# Substitutions in a minibinder against a putative pre-16S rRNA nuclease

The target is a putative pre-16S rRNA nuclease from the Patescibacteria group.

Target sequence: MKILGVDYGLKWIGLAMSDDENKMAFPCETLENNFKLFGRLNELIKKESIYKVIIGLPLNKNMKSTAQTTEVENWAEKLIKEVDLPIEFENEILTTKAADKSGAKNIHSAAAAILLQSYLDRK

Starting binder sequence: MSKYTTVMELNVEDGAIKATVTVIQVADDKFELEVEYEDKDGNIVTKTDILNVKKSDDDFGDRLFDALQEEGGNLSPVALYDFVYKIWNN

Structure prediction before any mutation:
């Protein structure tokens, strides 16, 4: 059973998955943030036997951009209602920079893999 | 004729502003859409469109969401999803 990592954005959703031993995170898909999003996530969750979702929460220690943080939190609340799985947040402070430095062509799924790997390393 | 109105955030370069989003069902297969906001210079911007779709169509949610996002630009996707869902399930 695997863990799904999610990098939520206004236009794009980056996805990553763990291996079956929950030791390593791998980039998966990048999805468009549209009305079909929750249906596609449900299909992926069933297909890959996902048992937990880790969502990147943008940290903003000096900023008052509550719109982005609130958007992610509200999205997670809706995801809870759509799926019957545990959902946890992971701090995103450096994930986008790390993805860029890795040279990943799909920075959204790479960012999701980095935040998921950070979660897996703490467990 | 049913009318649905809500306020949601519209993401702009330096933050977010409030946009008023209105959807009016004027026929079984016809909806009038409006997105209105005040820009940074104080000007009222009003975007309108007509969407020909039925609530019974399987792609109603997709089409309404896409049409409103096209008119609004960077509306909050979560807020827009909730608004479309409410309209669809009335």
């Amino acid at each position: 059973m695997k863990i799904l990592g999610v990098d939520y954005g206004l236009k794009w959703i980056g996805l990553a998955m763990s291996d079956d031993e929950n030791k390593m995170a791998f980039p998966c898909e990048t999805l468009e943030n549209n009305f079909k999003l929750f249906g596609r996530l449900n299909e992926l969750i069933k297909k890959e036997s996902i048992y937990k979702v880790i969502i990147g929460l943008p940290l903003n220690k000096n900023m008052k951009s509550t719109a982005q943080t609130t958007e992610v939190e509200n999205w997670a609340e809706k995801l809870i209602k759509e799926v019957d799985l545990p959902i946890e947040f992971e701090n995103e402070i450096l994930t986008t920079k790390a993805a860029d430095k890795s040279g990943a062509k799909n920075i959204h799924s790479a960012a999701a893999a980095i935040l998921l790997q950070s979660y897996l390393d703490r467990k | 004729m049913s009318k649905y109105t809500t306020v949601m955030e519209l993401n702009v370069e330096d933050g977010a502003i409030k946009a008023t989003v209105t959807v009016i069902q004027v026929a079984d297969d016809k909806f009038e859409l409006e997105v209105e906001y005040e820009d940074k210079d104080g000007n009222i911007v009003t975007k309108t469109d007509i969407l020909n779709v039925k609530k019974s169509d399987d792609d109603f949610g997709d089409r309404l969401f896409d049409a409103l996002q096209e008119e609004g630009g960077n509306l909050s996707p979560v807020a827009l999803y909730d608004f479309v869902y409410k309209i669809w399930n009335n």

All structures and binding outcomes here are computed, not measured.

## 1. G61E+V78S

Binder Gly61, in helix 1, grazes target Phe35. Binder Val78, in helix 2, nestles against target Glu71, Asn74, Trp75 and Lys78, with a backbone hydrogen bond to that glutamate. What is the verdict on G61E+V78S?

Prediction: Strongly detrimental. No reliable binding arrangement emerges. Serine probably cannot replace valine's nonpolar packing, though the new glutamate may also interfere.

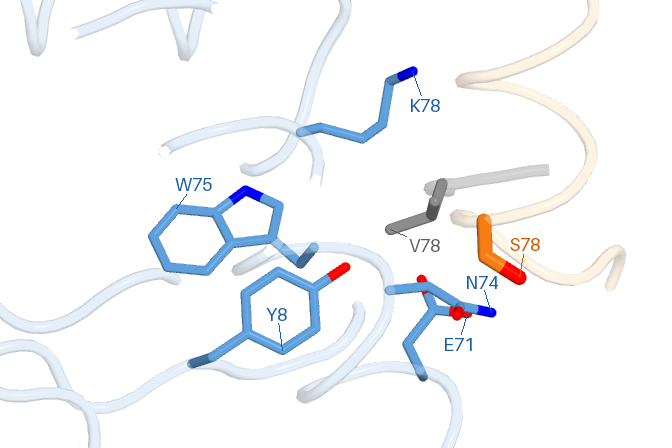
V78S overlaid on the earlier design's pose, with the old side chain gray, the new one orange, and target Tyr8, Glu71, Asn74, Trp75 and Lys78 blue. Each close-up shows one of several predicted models, with close polar atoms joined by dashes; only those that persist from model to model count as bonds in the text.

## 2. F65M+S76N

Binder Phe65, in helix 1, rests against target Asn34 and Phe35, while binder loop residue Ser76 hydrogen-bonds to target Glu71. Is F65M+S76N a good or bad idea for binding?

Prediction: A bad idea; modelled binding drops sharply. The binder's placement becomes uncertain. Losing the aromatic ring, lengthening the hydrogen-bonding side chain, or both could be responsible.

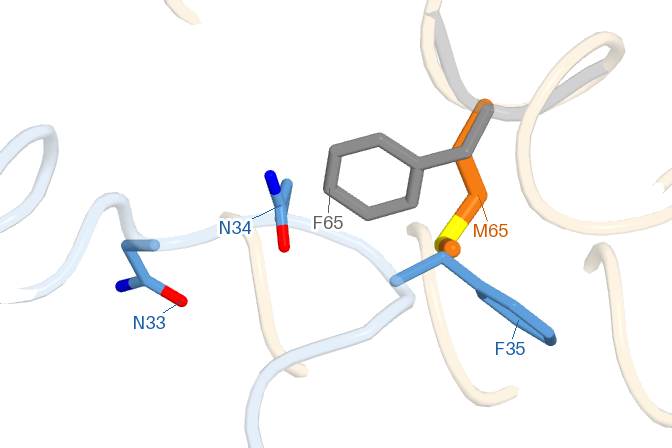
F65M overlaid on the earlier design's pose, beside target Asn33, Asn34 and Phe35.

## 3. E71V

The binder's own Glu71, in helix 1, has no lasting target contact. Suppose E71V were present. Would this become a poorer binder?

Prediction: No, a better one, and E71V is carried forward. Valine makes no lasting contact either, so the interface does not explain the gain.

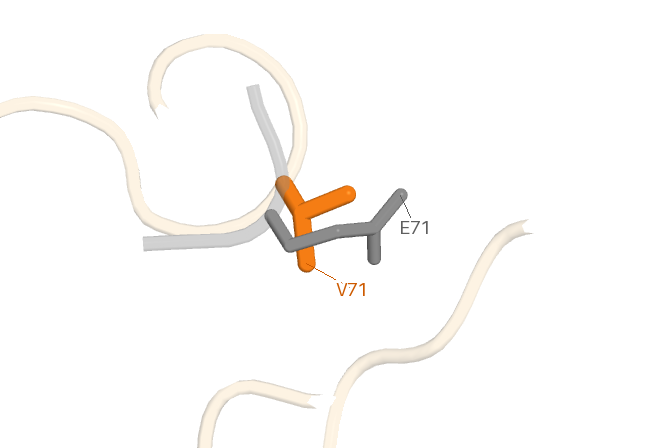
Binder substitution E71V, with no target residue near enough to draw.

## 4. F65I+V84W

Binder Phe65 and Val84, the latter in helix 2, both touch target Phe35, and Phe65 also meets target Asn34. What is the verdict on F65I+V84W?

Prediction: Highly detrimental compared with the best design so far. The complex has no dependable arrangement. Branched isoleucine may fit poorly where a flat ring sat, and tryptophan may crowd target Phe35.

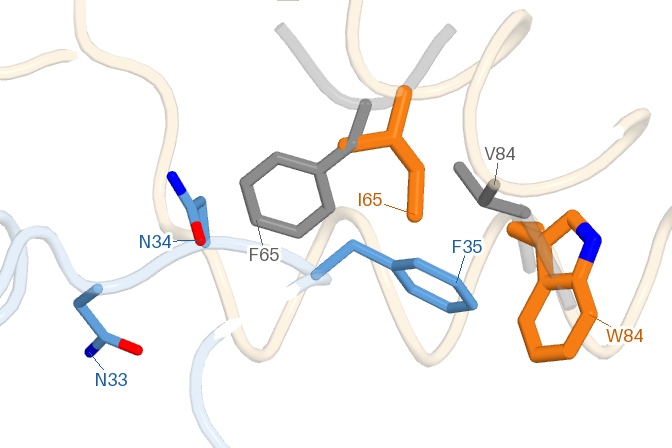
F65I+V84W beside target Asn33, Asn34 and Phe35.

## 5. G61I+D62I

In helix 1, binder Gly61 brushes target Phe35, and binder Asp62 lies against target Lys36, forming a salt bridge. Is G61I+D62I a good or bad idea?

Prediction: A bad idea; expected binding falls steeply. The binder cannot be placed with confidence. Isoleucine cannot pair with lysine's charge, a plausible cost, although added bulk at binder position 61 may contribute.

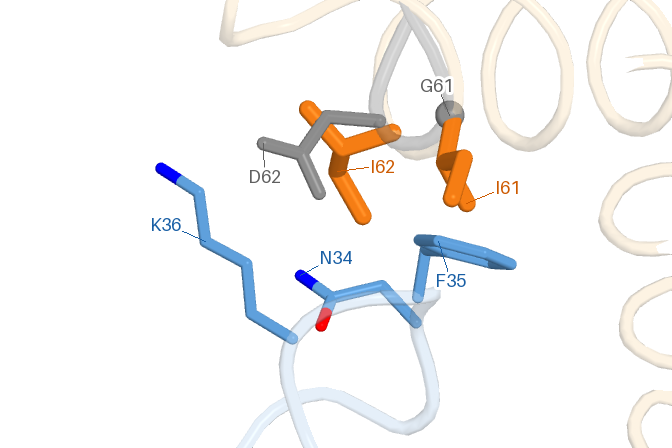
G61I+D62I overlaid on the earlier design's pose, beside target Asn34, Phe35 and Lys36.

## 6. E9D+K40D

Neither binder Glu9, in strand 1, nor binder Lys40, in a loop, consistently touches the target. Would E9D+K40D make this a poorer binder?

Prediction: No, a better one, and both substitutions join E71V. Neither aspartate holds a target contact, leaving the improvement unexplained.

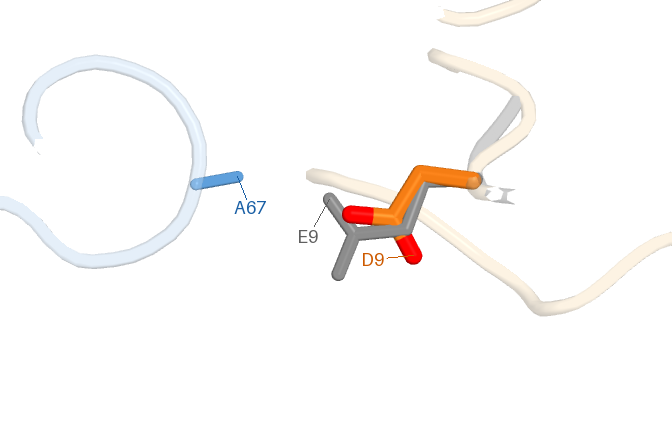
E9D near target Ala67.

## 7. N11F+W88K

Binder Asn11, in strand 1, touches target Leu10, and binder Trp88, in helix 2, leans on target Phe35. What is the verdict on N11F+W88K?

Prediction: Strongly beneficial, and both substitutions are kept. Binder Phe11 spans target Leu10, Ala67, Gln68 and Glu71, while binder Lys88 still meets target Phe35. The ring's broader packing is a plausible reason, but this variant does not separate the two effects.

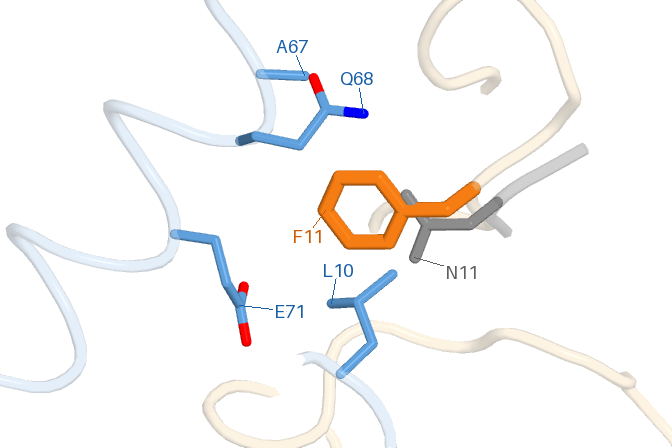
N11F beside target Leu10, Ala67, Gln68 and Glu71.

## 8. P77I

Binder Pro77 begins helix 2 and sits against target Leu10 and Asn33. Is P77I a good or bad idea?

Prediction: A bad idea; computed binding drops markedly. Isoleucine keeps both contacts and adds a backbone hydrogen bond to target Glu71, so contacts do not explain the loss. Proline's rigid ring may help shape the start of the helix.

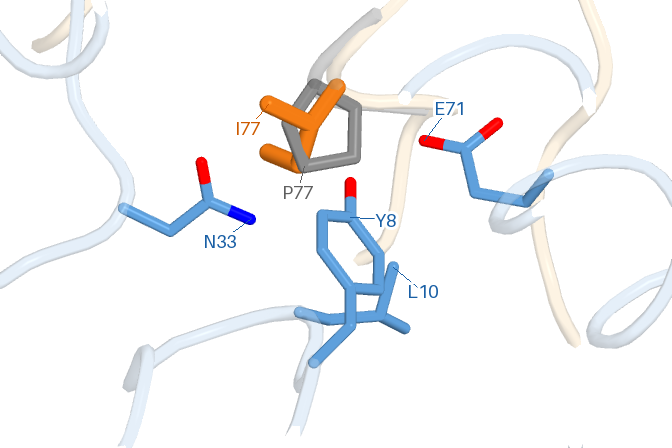
P77I beside target Tyr8, Leu10, Asn33 and Glu71.

## 9. P77Y+K88Y

Binder Pro77 meets target Leu10 and Asn33, and binder Lys88 meets target Phe35. Suppose P77Y+K88Y were present. Would this be a poorer binder?

Prediction: Yes, a much poorer one. Binder Tyr77 leaves target Leu10 but touches target Asn33, Asn34, Leu37, Phe38 and Trp75. It hydrogen-bonds to the target's Asn34 backbone and, through its own backbone, to target Glu71. Binder Tyr88 loses hold of target Phe35. Proline's rigidity may again matter more than extra contacts, though either substitution could hurt.

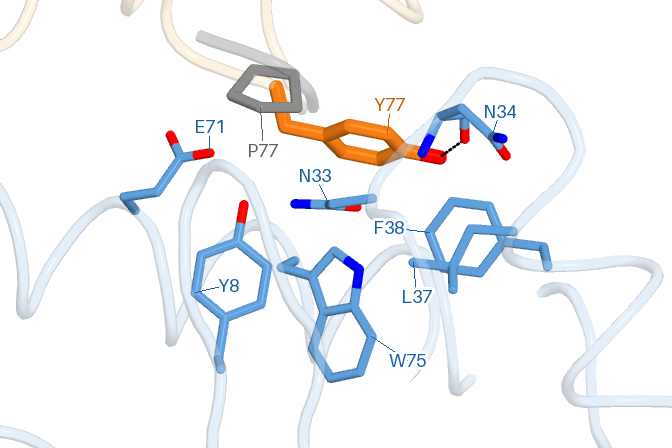
P77Y among target Tyr8, Asn33, Asn34, Leu37, Phe38, Glu71 and Trp75.

## 10. F11D

Binder Phe11 covers target Leu10, Ala67, Gln68 and Glu71. What is the verdict on F11D?

Prediction: Detrimental. Aspartate sustains none of these contacts, and binder Lys88 also parts from target Phe35. A short, negative side chain probably suits neither the nonpolar patch nor the nearby target glutamate.

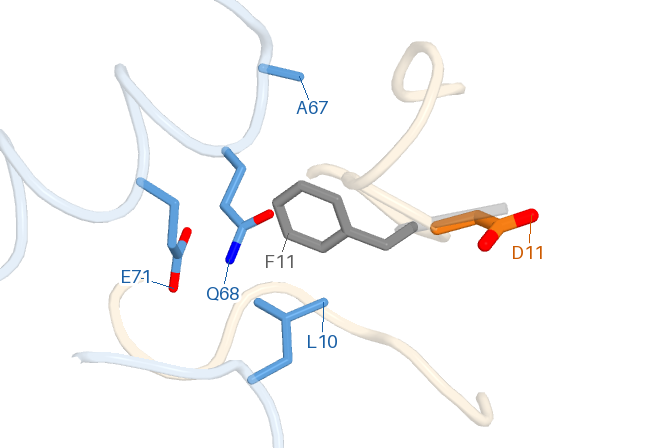
F11D near target Leu10, Ala67, Gln68 and Glu71.

## 11. G61P

Binder Gly61 only skims target Phe35. Is G61P a good or bad idea?

Prediction: Neither, really. Modelled binding holds about steady, and glycine stays. Proline settles against target Phe35 while binder Lys88 loses that contact, so the changes may offset each other.

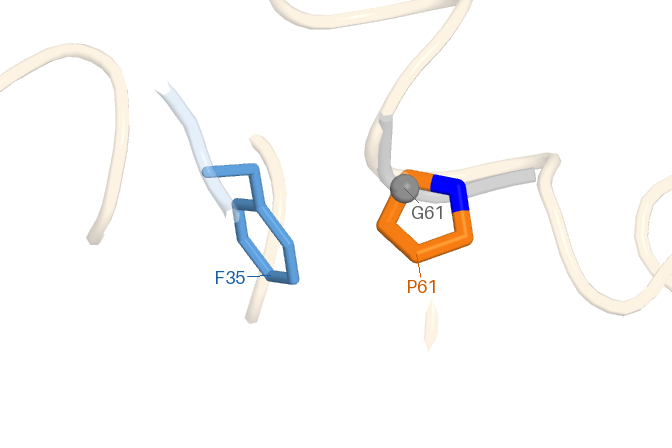
G61P beside target Phe35.

## 12. I50E+Y85K

Binder Ile50, in strand 4, has no persistent target contact, and binder Tyr85, in helix 2, grazes target Phe35. With I50E+Y85K, would this become a poorer binder?

Prediction: No, about as good as before, and neither substitution is kept. Binder Glu50 stays out of contact, while binder Lys85 forms a salt bridge with target Glu82. Competition from water may limit that bridge's value, or the substitutions may cancel out.

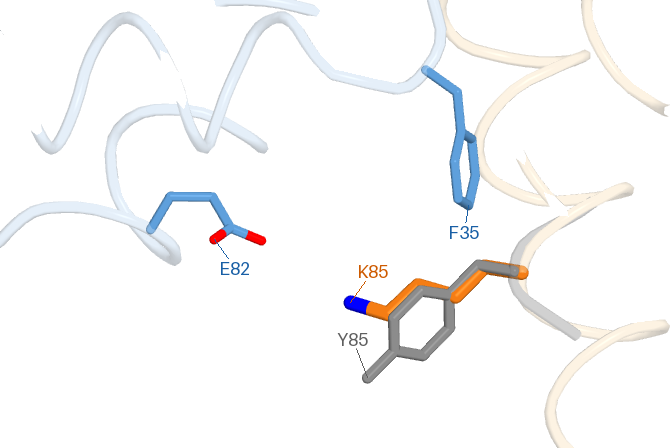
Y85K beside target Phe35 and Glu82.

## 13. S76N+Y85I

Binder Ser76 hydrogen-bonds to target Glu71, and binder Tyr85 lightly brushes target Phe35. What is the verdict on S76N+Y85I?

Prediction: Severely detrimental. Asparagine keeps the hydrogen bond, and isoleucine rests on target Phe35. However, binder Phe11, Val78 and Lys88 lose target Gln68, Asn74 and Phe35, respectively. The longer asparagine may shift the interface, though isoleucine could share the blame.

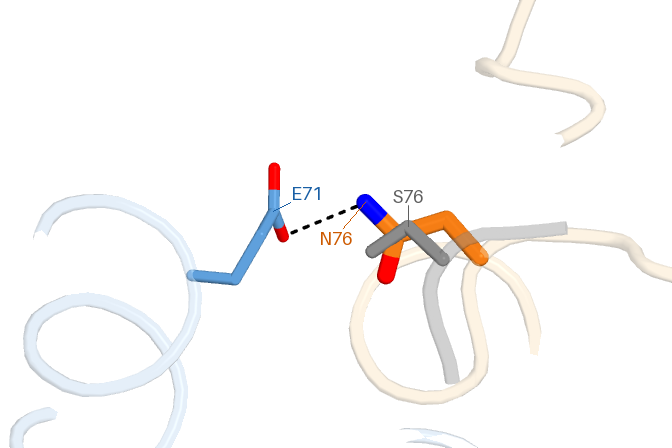
S76N beside target Glu71.

## 14. F11Q+V84A

Binder Phe11 lies across target Leu10, Ala67, Gln68 and Glu71, and binder Val84 touches target Phe35. Is F11Q+V84A a good or bad idea?

Prediction: A bad idea; expected affinity falls greatly. Glutamine retains only target Leu10 and Ala67. Alanine still touches target Phe35, now joined by binder Asp62, while binder Val78 stops packing against target Glu71. Reduced nonpolar surface at either substituted position may loosen the fit.

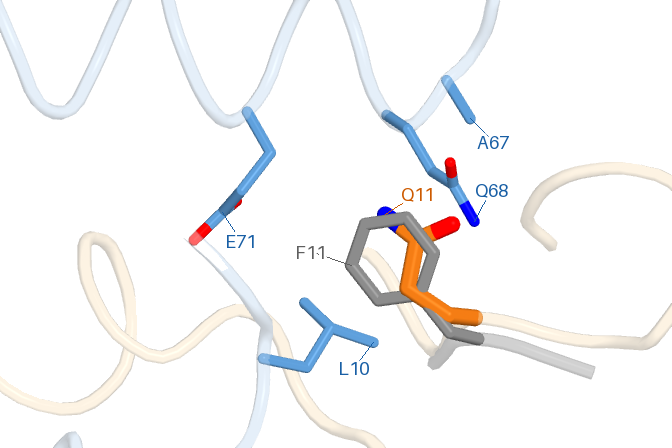
F11Q near target Leu10, Ala67, Gln68 and Glu71.

## 15. F11S+Y81S

Binder Phe11 covers the patch around target Leu10, while binder Tyr81, in helix 2, contacts target Phe35, Phe38 and Lys78. Suppose F11S+Y81S were present. Would this be a poorer binder?

Prediction: Yes, a far poorer one. Binder Ser11 merely skims target Leu10, binder Ser81 hardly reaches target Phe35, and binder Lys88 loses that phenylalanine. Serine seems too small to replace these rings, although the separate costs are unknown.

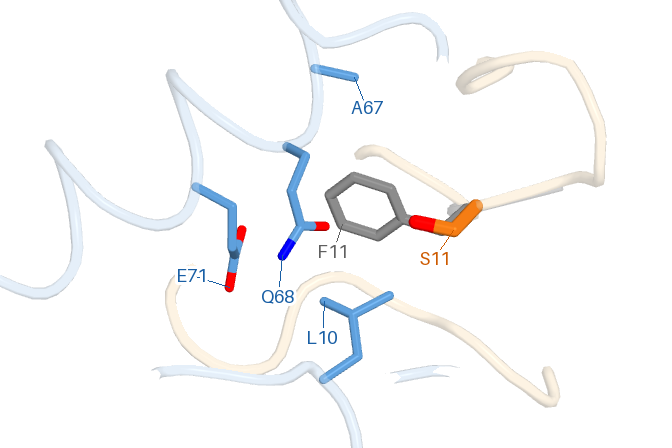
F11S near target Leu10, Ala67, Gln68 and Glu71.

## 16. D62P+Y81G

Binder Asp62 pairs with target Lys36, and binder Tyr81 sits against target Phe35, Phe38 and Lys78. What is the verdict on D62P+Y81G?

Prediction: Strongly detrimental. Proline touches target Phe35 and Lys36 but forms no salt bridge. Glycine only grazes target Phe35, which binder Lys88 no longer contacts. The missing charge pair, the missing ring and poorer helix stability could each contribute.

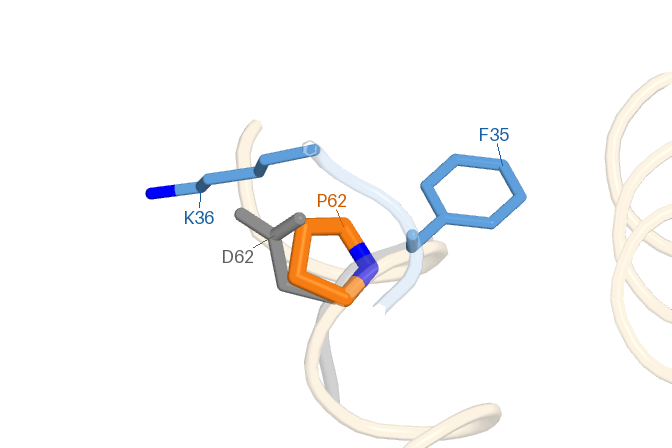
D62P beside target Phe35 and Lys36.

## 17. F11R+A16S

Binder Phe11 contacts target Leu10, Ala67, Gln68 and Glu71, while binder Ala16, in strand 2, just reaches target Ala67. Is F11R+A16S a good or bad idea?

Prediction: A bad idea; modelled binding drops. Arginine lies along target Leu10, Ala67 and Gln68, hydrogen-bonding to Gln68 and the Ala67 backbone, but misses target Glu71. Serine has no lasting contact. The hydrogen bonds may not repay the lost aromatic packing, though A16S could also matter.

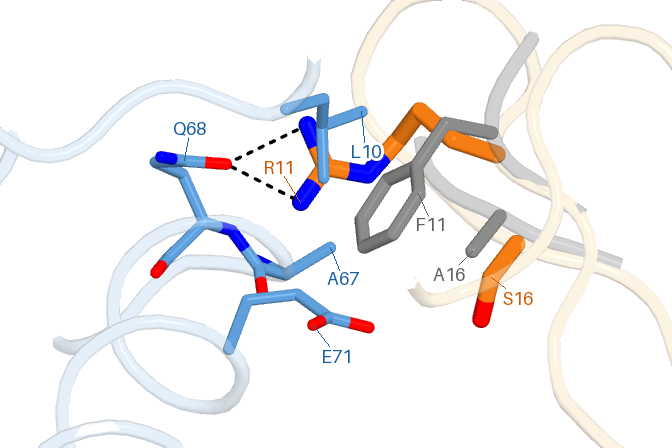
F11R+A16S near target Leu10, Ala67, Gln68 and Glu71.

## The best design and what the target favors

The best design carries E9D+N11F+K40D+E71V+W88K. It is predicted to bind far better than the starting design, through a confidently modelled interface.

Final binder sequence: MSKYTTVMDLFVEDGAIKATVTVIQVADDKFELEVEYEDDDGNIVTKTDILNVKKSDDDFGDRLFDALQEVGGNLSPVALYDFVYKIKNN

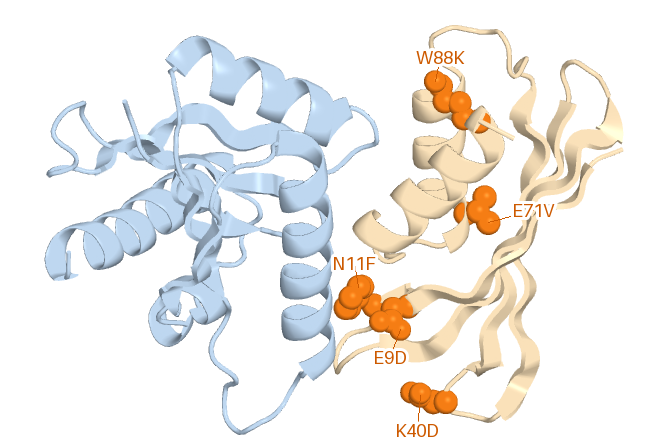
The whole final complex, with the target pale blue, the binder pale orange and side chains that differ from the start as orange spheres.

The predictions favor an aromatic ring at binder position 11, covering target Leu10, Ala67, Gln68 and Glu71, and proline at binder position 77. They also favor binder Val71 and the Asp9 and Asp40 pair, for reasons the contacts do not reveal.

Evidence for the remaining interface comes from paired substitutions and is less certain. It favors small, hydrogen-bonding Ser76 and nonpolar Val78 on the binder, facing the target helix that bears Glu71. Around target Phe35, it favors the binder's aromatic Phe65 and Tyr81 and compact Val84, with lysine accepted at position 88. Acidic binder Asp62 and Asp82 pair with target Lys36 and Lys78, respectively, though Asp82 is never varied.

The predictions argue against replacing the binder's rings at positions 11, 65 and 81 with nonaromatic side chains, enlarging its Ser76 or Pro77, or removing its Asp62 charge. An extra contact, hydrogen bond or salt bridge does not by itself ensure better predicted binding.